Designing a minibinder for a DUF4326 protein

The surface this binder covers is made mostly of loops, where arginines sit among prolines and tryptophans. It belongs to a DUF4326 domain-containing protein from Devosiaceae. Every structure and binding outcome here is computed, not measured.

The target sequence: MRPARIVLSRRAGFDLQAISHALNGLPAQSVARPGPWGNPFTIDAVAEETGLDRAAAQVEAVVRHARWMRGEIEADRPRPPLEKIRTVLKGKNLACWCREGTPCHVETLIKLAND

The starting binder, a helical protein of 80 residues: SRRALRRAMRNGFRQMSFEEMEEAGQFFEEARQRNLRRMARMGLEDPSPEFDRMLDEIEDAFEREDPEELLRLIDELANQ

Computed backbone of the complex, before any changes:
Amino acid sequence: MRPARIVLSRRAGFDLQAISHALNGLPAQSVARPGPWGNPFTIDAVAEETGLDRAAAQVEAVVRHARWMRGEIEADRPRPPLEKIRTVLKGKNLACWCREGTPCHVETLIKLAND
Amino acid sequence: SRRALRRAMRNGFRQMSFEEMEEAGQFFEEARQRNLRRMARMGLEDPSPEFDRMLDEIEDAFEREDPEELLRLIDELANQ
């Protein structure tokens, strides 16, 4: 099955693994901040730096994450090695807080892990 | 391990190896899951707007990745 994006929720009863298995039978992995898979380019920091509104800053944060993954720019944390992406994230649904239908670094990681 | 997490949070994420980041991430996820279970118990009755605001503040602290705040929250949640 093709790994998919899941939107995290903080509400009672949310069970990431149960939702993931119900969706397509795959296990899930959060890639949200905090943690090793999070996007170091936060929407708030991008908006403050650029003057962009929040929706545009979100697009820019995802673009910067993709450039960082390609080695084109640096960030204040270690870049996940491609080998780690492919051994840890491959075959898993990936989850983050970004609203459904909005840009998220989850999509970049799904492609890198599973291509 | 918890020791690796404390060292990394004090020295900053940039100085961590990716393996140390993975270990820290496991502790973050454990803390998040304990918090979700705690909030589920608190929210068995109809939650108030104040409860929702508290949820937002806690998740904002996790997202900011403030080393001192994260260590404090992880320690508090570990005892719940």

Each trial makes one replacement in the binder and is compared with the current lead, the best design so far. Only improvements carry forward.

What happens with E59D, in the third helix, where E59 has no steady contact with the target? Predicted binding is about the same. D59 forms a salt bridge with target R33 and rests against target P34, but binder L36 and D56 lose their contacts with target R10, so gains and losses may cancel.

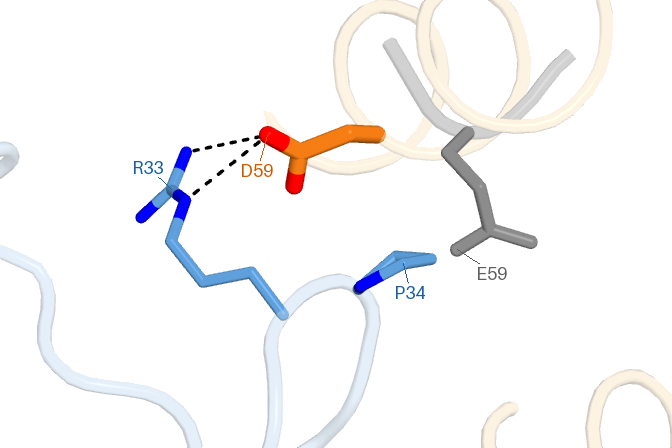
E59D, with the old binder laid onto the new pose, the old side chain gray, the new one orange, and target R33 and P34 blue. Dashes in these pictures mark polar contacts in a single prediction; the text goes by what most predictions agree on, which may be fewer bonds.

How does M21D fare, in the second helix, where the methionine lies against target P36 and P78? It is predicted to weaken binding. The variant has no reliable pose, but a short, charged side chain is probably a poor partner for nonpolar proline rings.

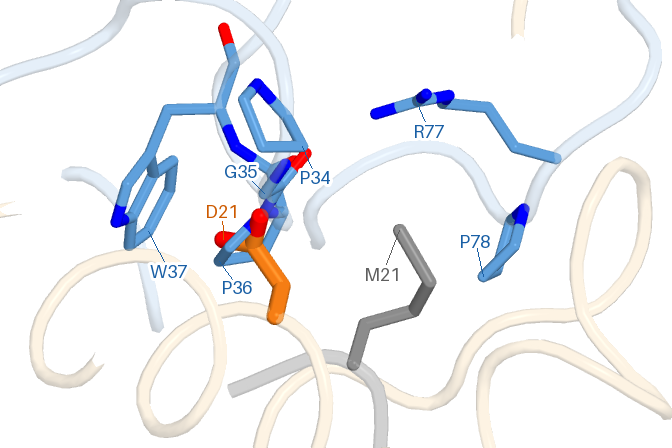
M21D laid onto the earlier pose, near target P36, W37 and P78.

What does L36Q do, further along that helix, where the leucine touches target R10? It is expected to enhance affinity greatly and becomes the current lead. Q36 hydrogen bonds to the backbone of target S9, R10 and R11, while its own backbone bonds to that of target G13. The amide likely satisfies exposed polar groups on this loop, which leucine cannot do.

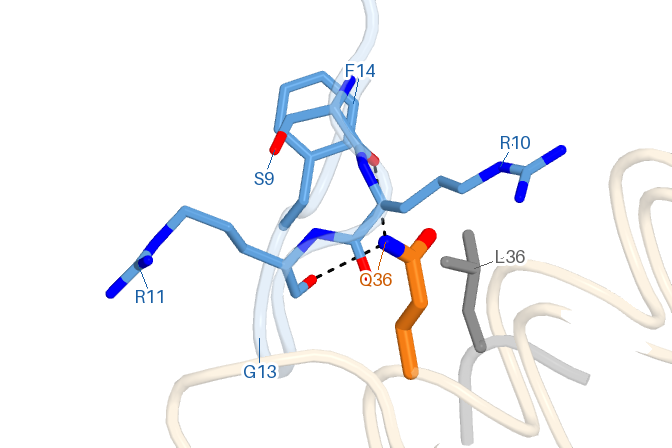
L36Q with target S9, R10, R11, G13 and F14.

What follows from E63R, at a third-helix glutamate that forms a salt bridge with target R33? The predicted effect is strongly negative. R63 makes no lasting target contact, presumably because the reversed charge turns attraction into repulsion.

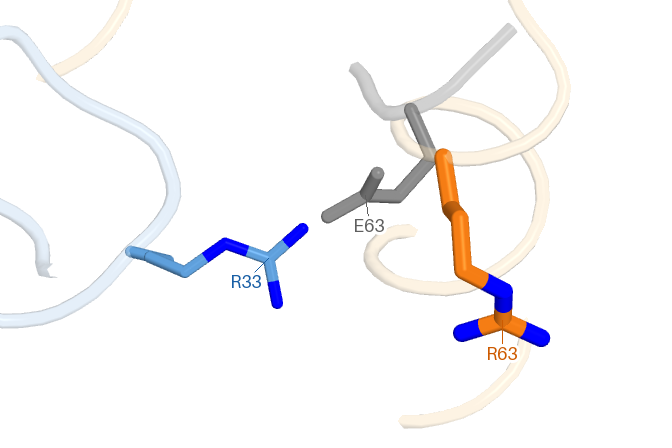
E63R beside target R33.

What about F62N next door, where the ring rests on target P34? This is computed to be unfavorable. N62 only grazes target R77, and the pose shifts. Binder D52 and E59 gain contacts, but R32 leaves target W97 and Q36 loses its bonds to target S9 and R10. The ring may help seat the whole binder.

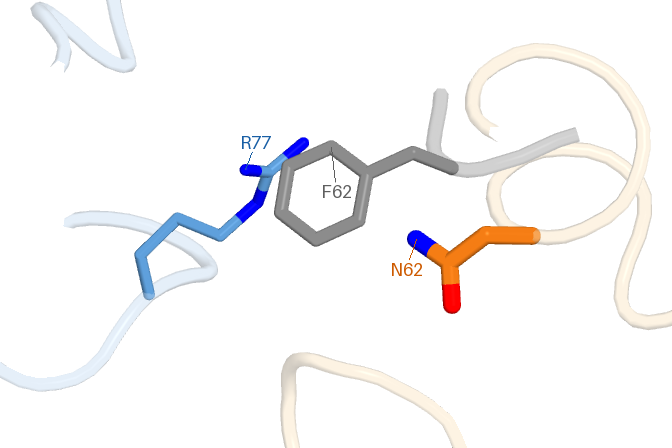
F62N near target R77, with the old binder laid onto the new pose.

How does the second helix take E22V, where the glutamate touches target P36 and pairs with target K84? Expected affinity is essentially unchanged. Valine keeps the proline contact without the salt bridge, suggesting that this charge pair contributes little.

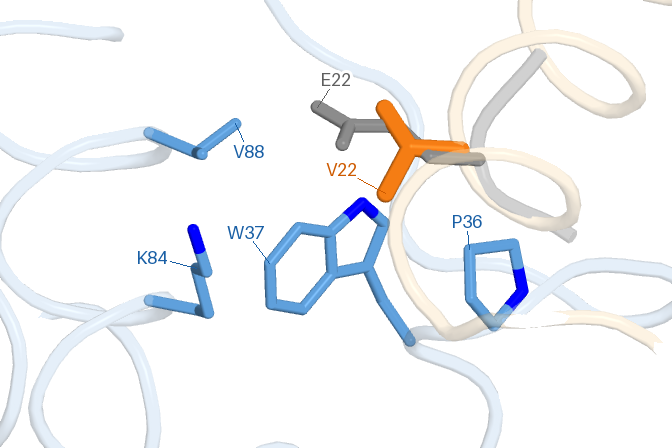
E22V with target P36, W37, K84 and V88.

What comes of Q33R, at a second-helix glutamine that hydrogen bonds to the backbone of target F14? It is predicted to destabilize the complex severely. R33 finds no steady partner, and binder F51 comes away from target R10. Arginine probably fits the backbone site poorly, and its charge may be unwelcome near an arginine-bearing loop.

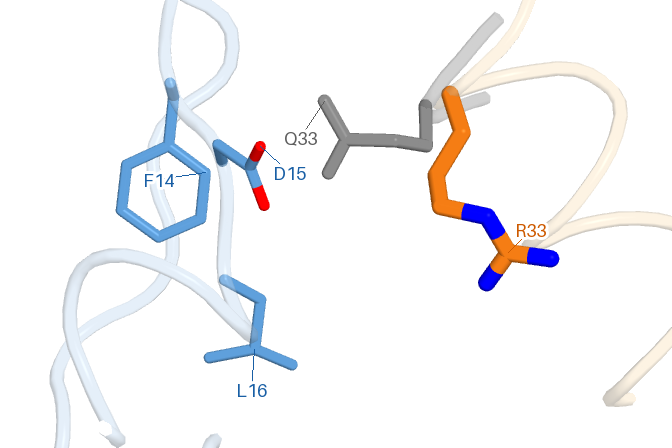
Q33R with target F14, D15 and L16.

And F28L, in the same helix, where the phenylalanine sits against target P34? The replacement is computed to be highly unfavorable. Leucine still touches that proline, so the contacts alone do not explain the result. A flat aromatic ring may cover it better than a branched chain does.

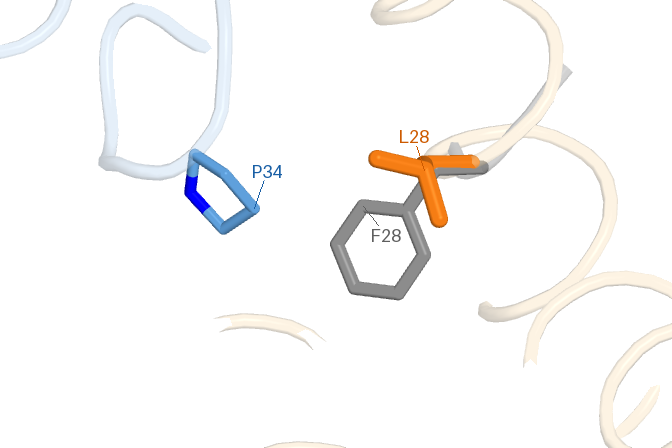
F28L beside target P34.

What is the effect of L55A, at a third-helix leucine that leans on target R10? It is expected to reduce affinity sharply. No pose can be trusted for this variant, though alanine may be too small to support the nonpolar stretch of the arginine side chain.

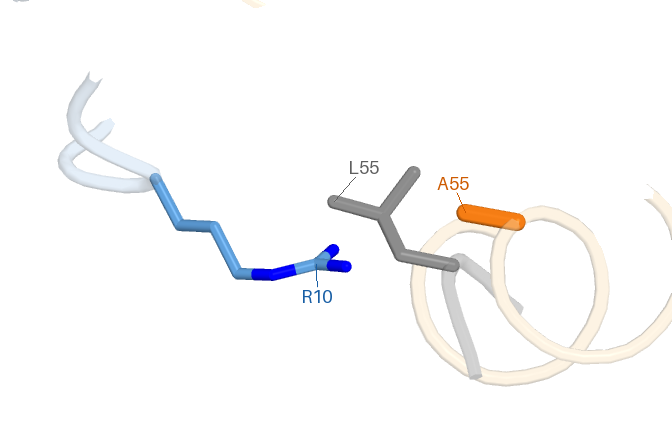
L55A with target R10.

How does E45Y fare in the loop between those helices, where E45 has a salt bridge to target R11 and a backbone hydrogen bond to target A12? The predicted effect is negative. Tyrosine keeps the backbone bond, leaving the lost salt bridge as the likely cost.

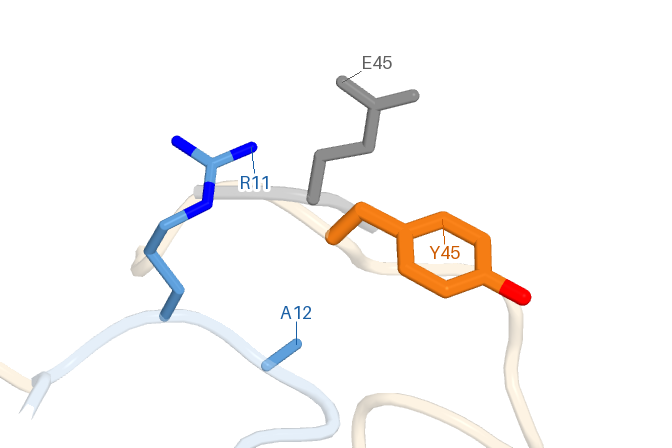
E45Y with target R11 and A12.

What does M21D do with Q36 in place, when the methionine contacts target P36? It is predicted to weaken binding greatly. Again no dependable pose emerges, consistent with a need for nonpolar cover over the proline.

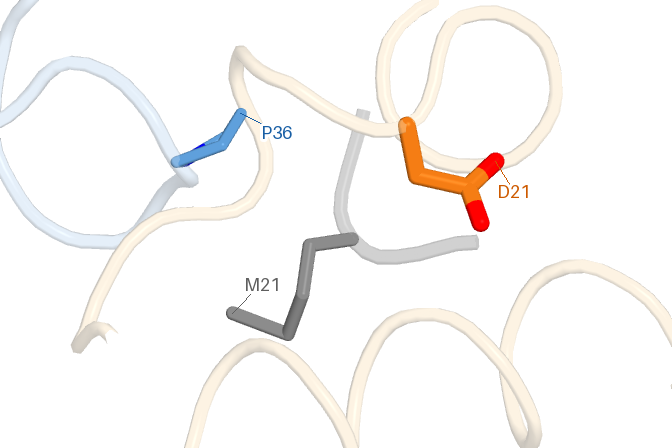
M21D laid onto the earlier pose, beside target P36.

What happens with D56E, at a third-helix aspartate paired with target R10? It is computed to be very unfavorable. E56 holds no steady contact, and binder F51 also loses touch with that arginine. Since the charge is unchanged, the extra methylene probably spoils the geometry of the salt bridge.

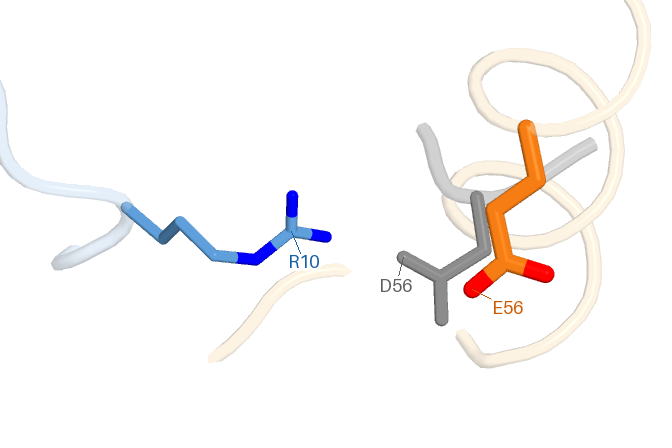
D56E beside target R10.

How about F62Y, at the third-helix ring that rests on target P34? It is predicted to strengthen binding and joins Q36 in the current lead. Y62 keeps the proline contact, adds packing against target R33 and R77, and hydrogen bonds with the latter. Binder F13 also reaches target R77. Tyrosine seems to supply a polar group while preserving the ring that asparagine lacks.

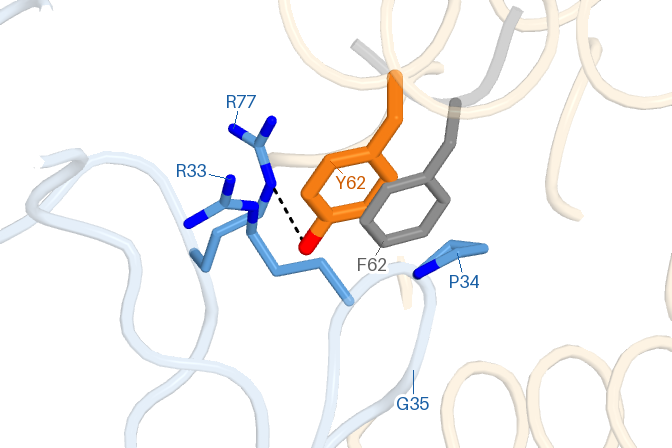
F62Y with target R33, P34, G35 and R77.

How does M21D behave alongside Y62, with the methionine against target P36 and P78? The predicted effect is strongly negative. The pose is uncertain here too, and trading nonpolar packing for a charge remains the likely reason.

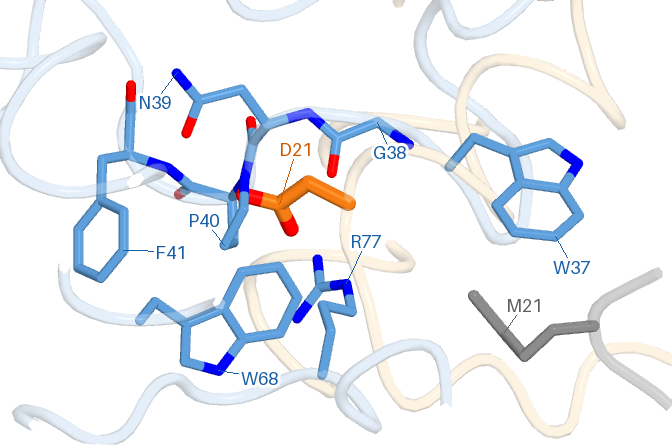
M21D laid onto the earlier pose, with target residues including W37, F41, W68 and R77.

What does F28Y do to the second-helix ring that meets target P34? It is computed to be favorable and is carried forward. Y28 still lies on the proline, while binder E63 loses its salt bridge to target R33. These contacts do not account for the gain, though both trials at this position fit a preference for an aromatic ring.

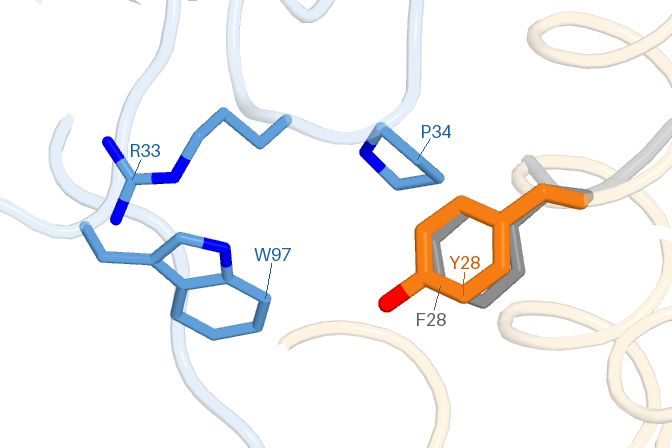
F28Y with target R33, P34 and W97.

What comes of A24I, a helical turn away, where the alanine has no consistent target contact? It is predicted to stabilize the complex and enters the current lead. I24 reaches target P34, plausibly filling space that alanine leaves empty. Binder E19 takes over the salt bridge to target K84 from E22, which also leaves target P36. Binder L55 meets target W97, and binder E63 regains its bridge to target R33 while leaving target T42.

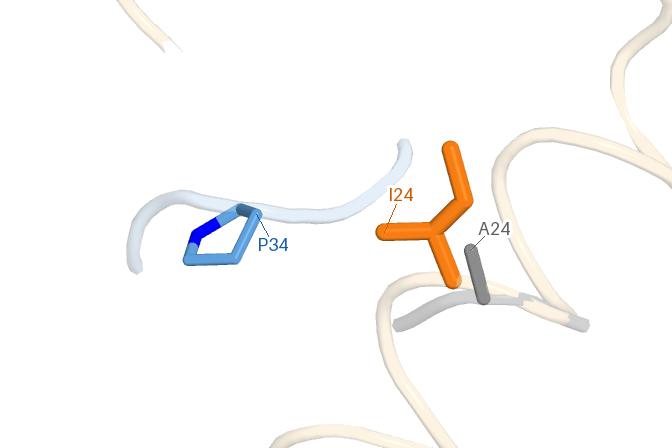
A24I beside target P34.

What about E45M, now that this loop glutamate makes only its backbone hydrogen bond to target A12? The predicted effect is neutral, and E45 stays. Methionine keeps that bond. This lead has no salt bridge at the position to lose, which may explain the difference from E45Y.

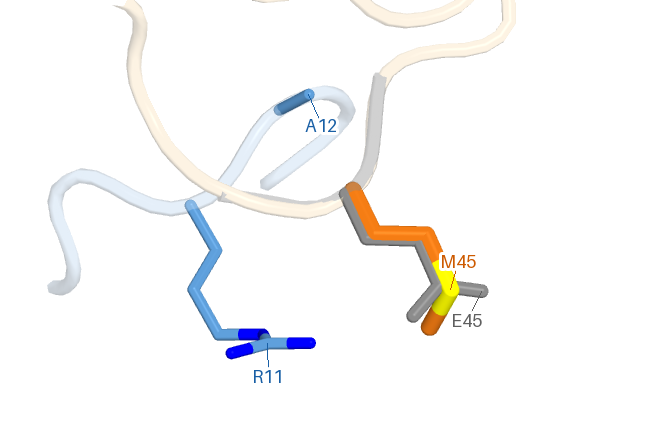
E45M with target R11 and A12.

The best design in the series combines A24I, F28Y, L36Q and F62Y. It is predicted to bind far better than the start, with a confidently modelled interface.

Its sequence: SRRALRRAMRNGFRQMSFEEMEEIGQFYEEARQRNQRRMARMGLEDPSPEFDRMLDEIEDAYEREDPEELLRLIDELANQ

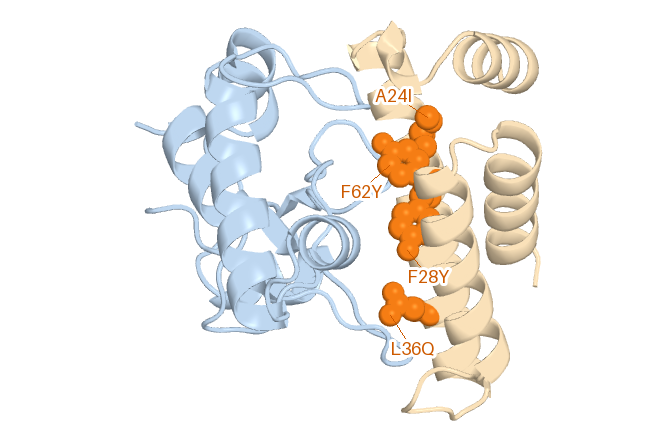
The whole final complex, with the target pale blue, the binder pale orange, and side chains that differ from the start as orange spheres.

Against this target, the predictions favor nonpolar and aromatic cover for the prolines. Binder I24, Y28 and Y62 gather around target P34, with tyrosine preferred at both ring positions, while binder F18 and M21 cover the patch around target P36. Along the target loop from S9 to F14, they favor glutamines at binder positions 33 and 36 to hydrogen bond with the backbone. The target's arginines call for well-placed acids: binder D56 for target R10, supported by the bulk of binder L55, and binder E63 for target R33.

Binder positions 22 and 59 appear more forgiving, as does 45 when it holds no salt bridge. The predictions argue against an acid at binder position 21, arginine at 33 or 63, removing the ring at 28 or 62, shrinking L55, or lengthening D56 by even one carbon.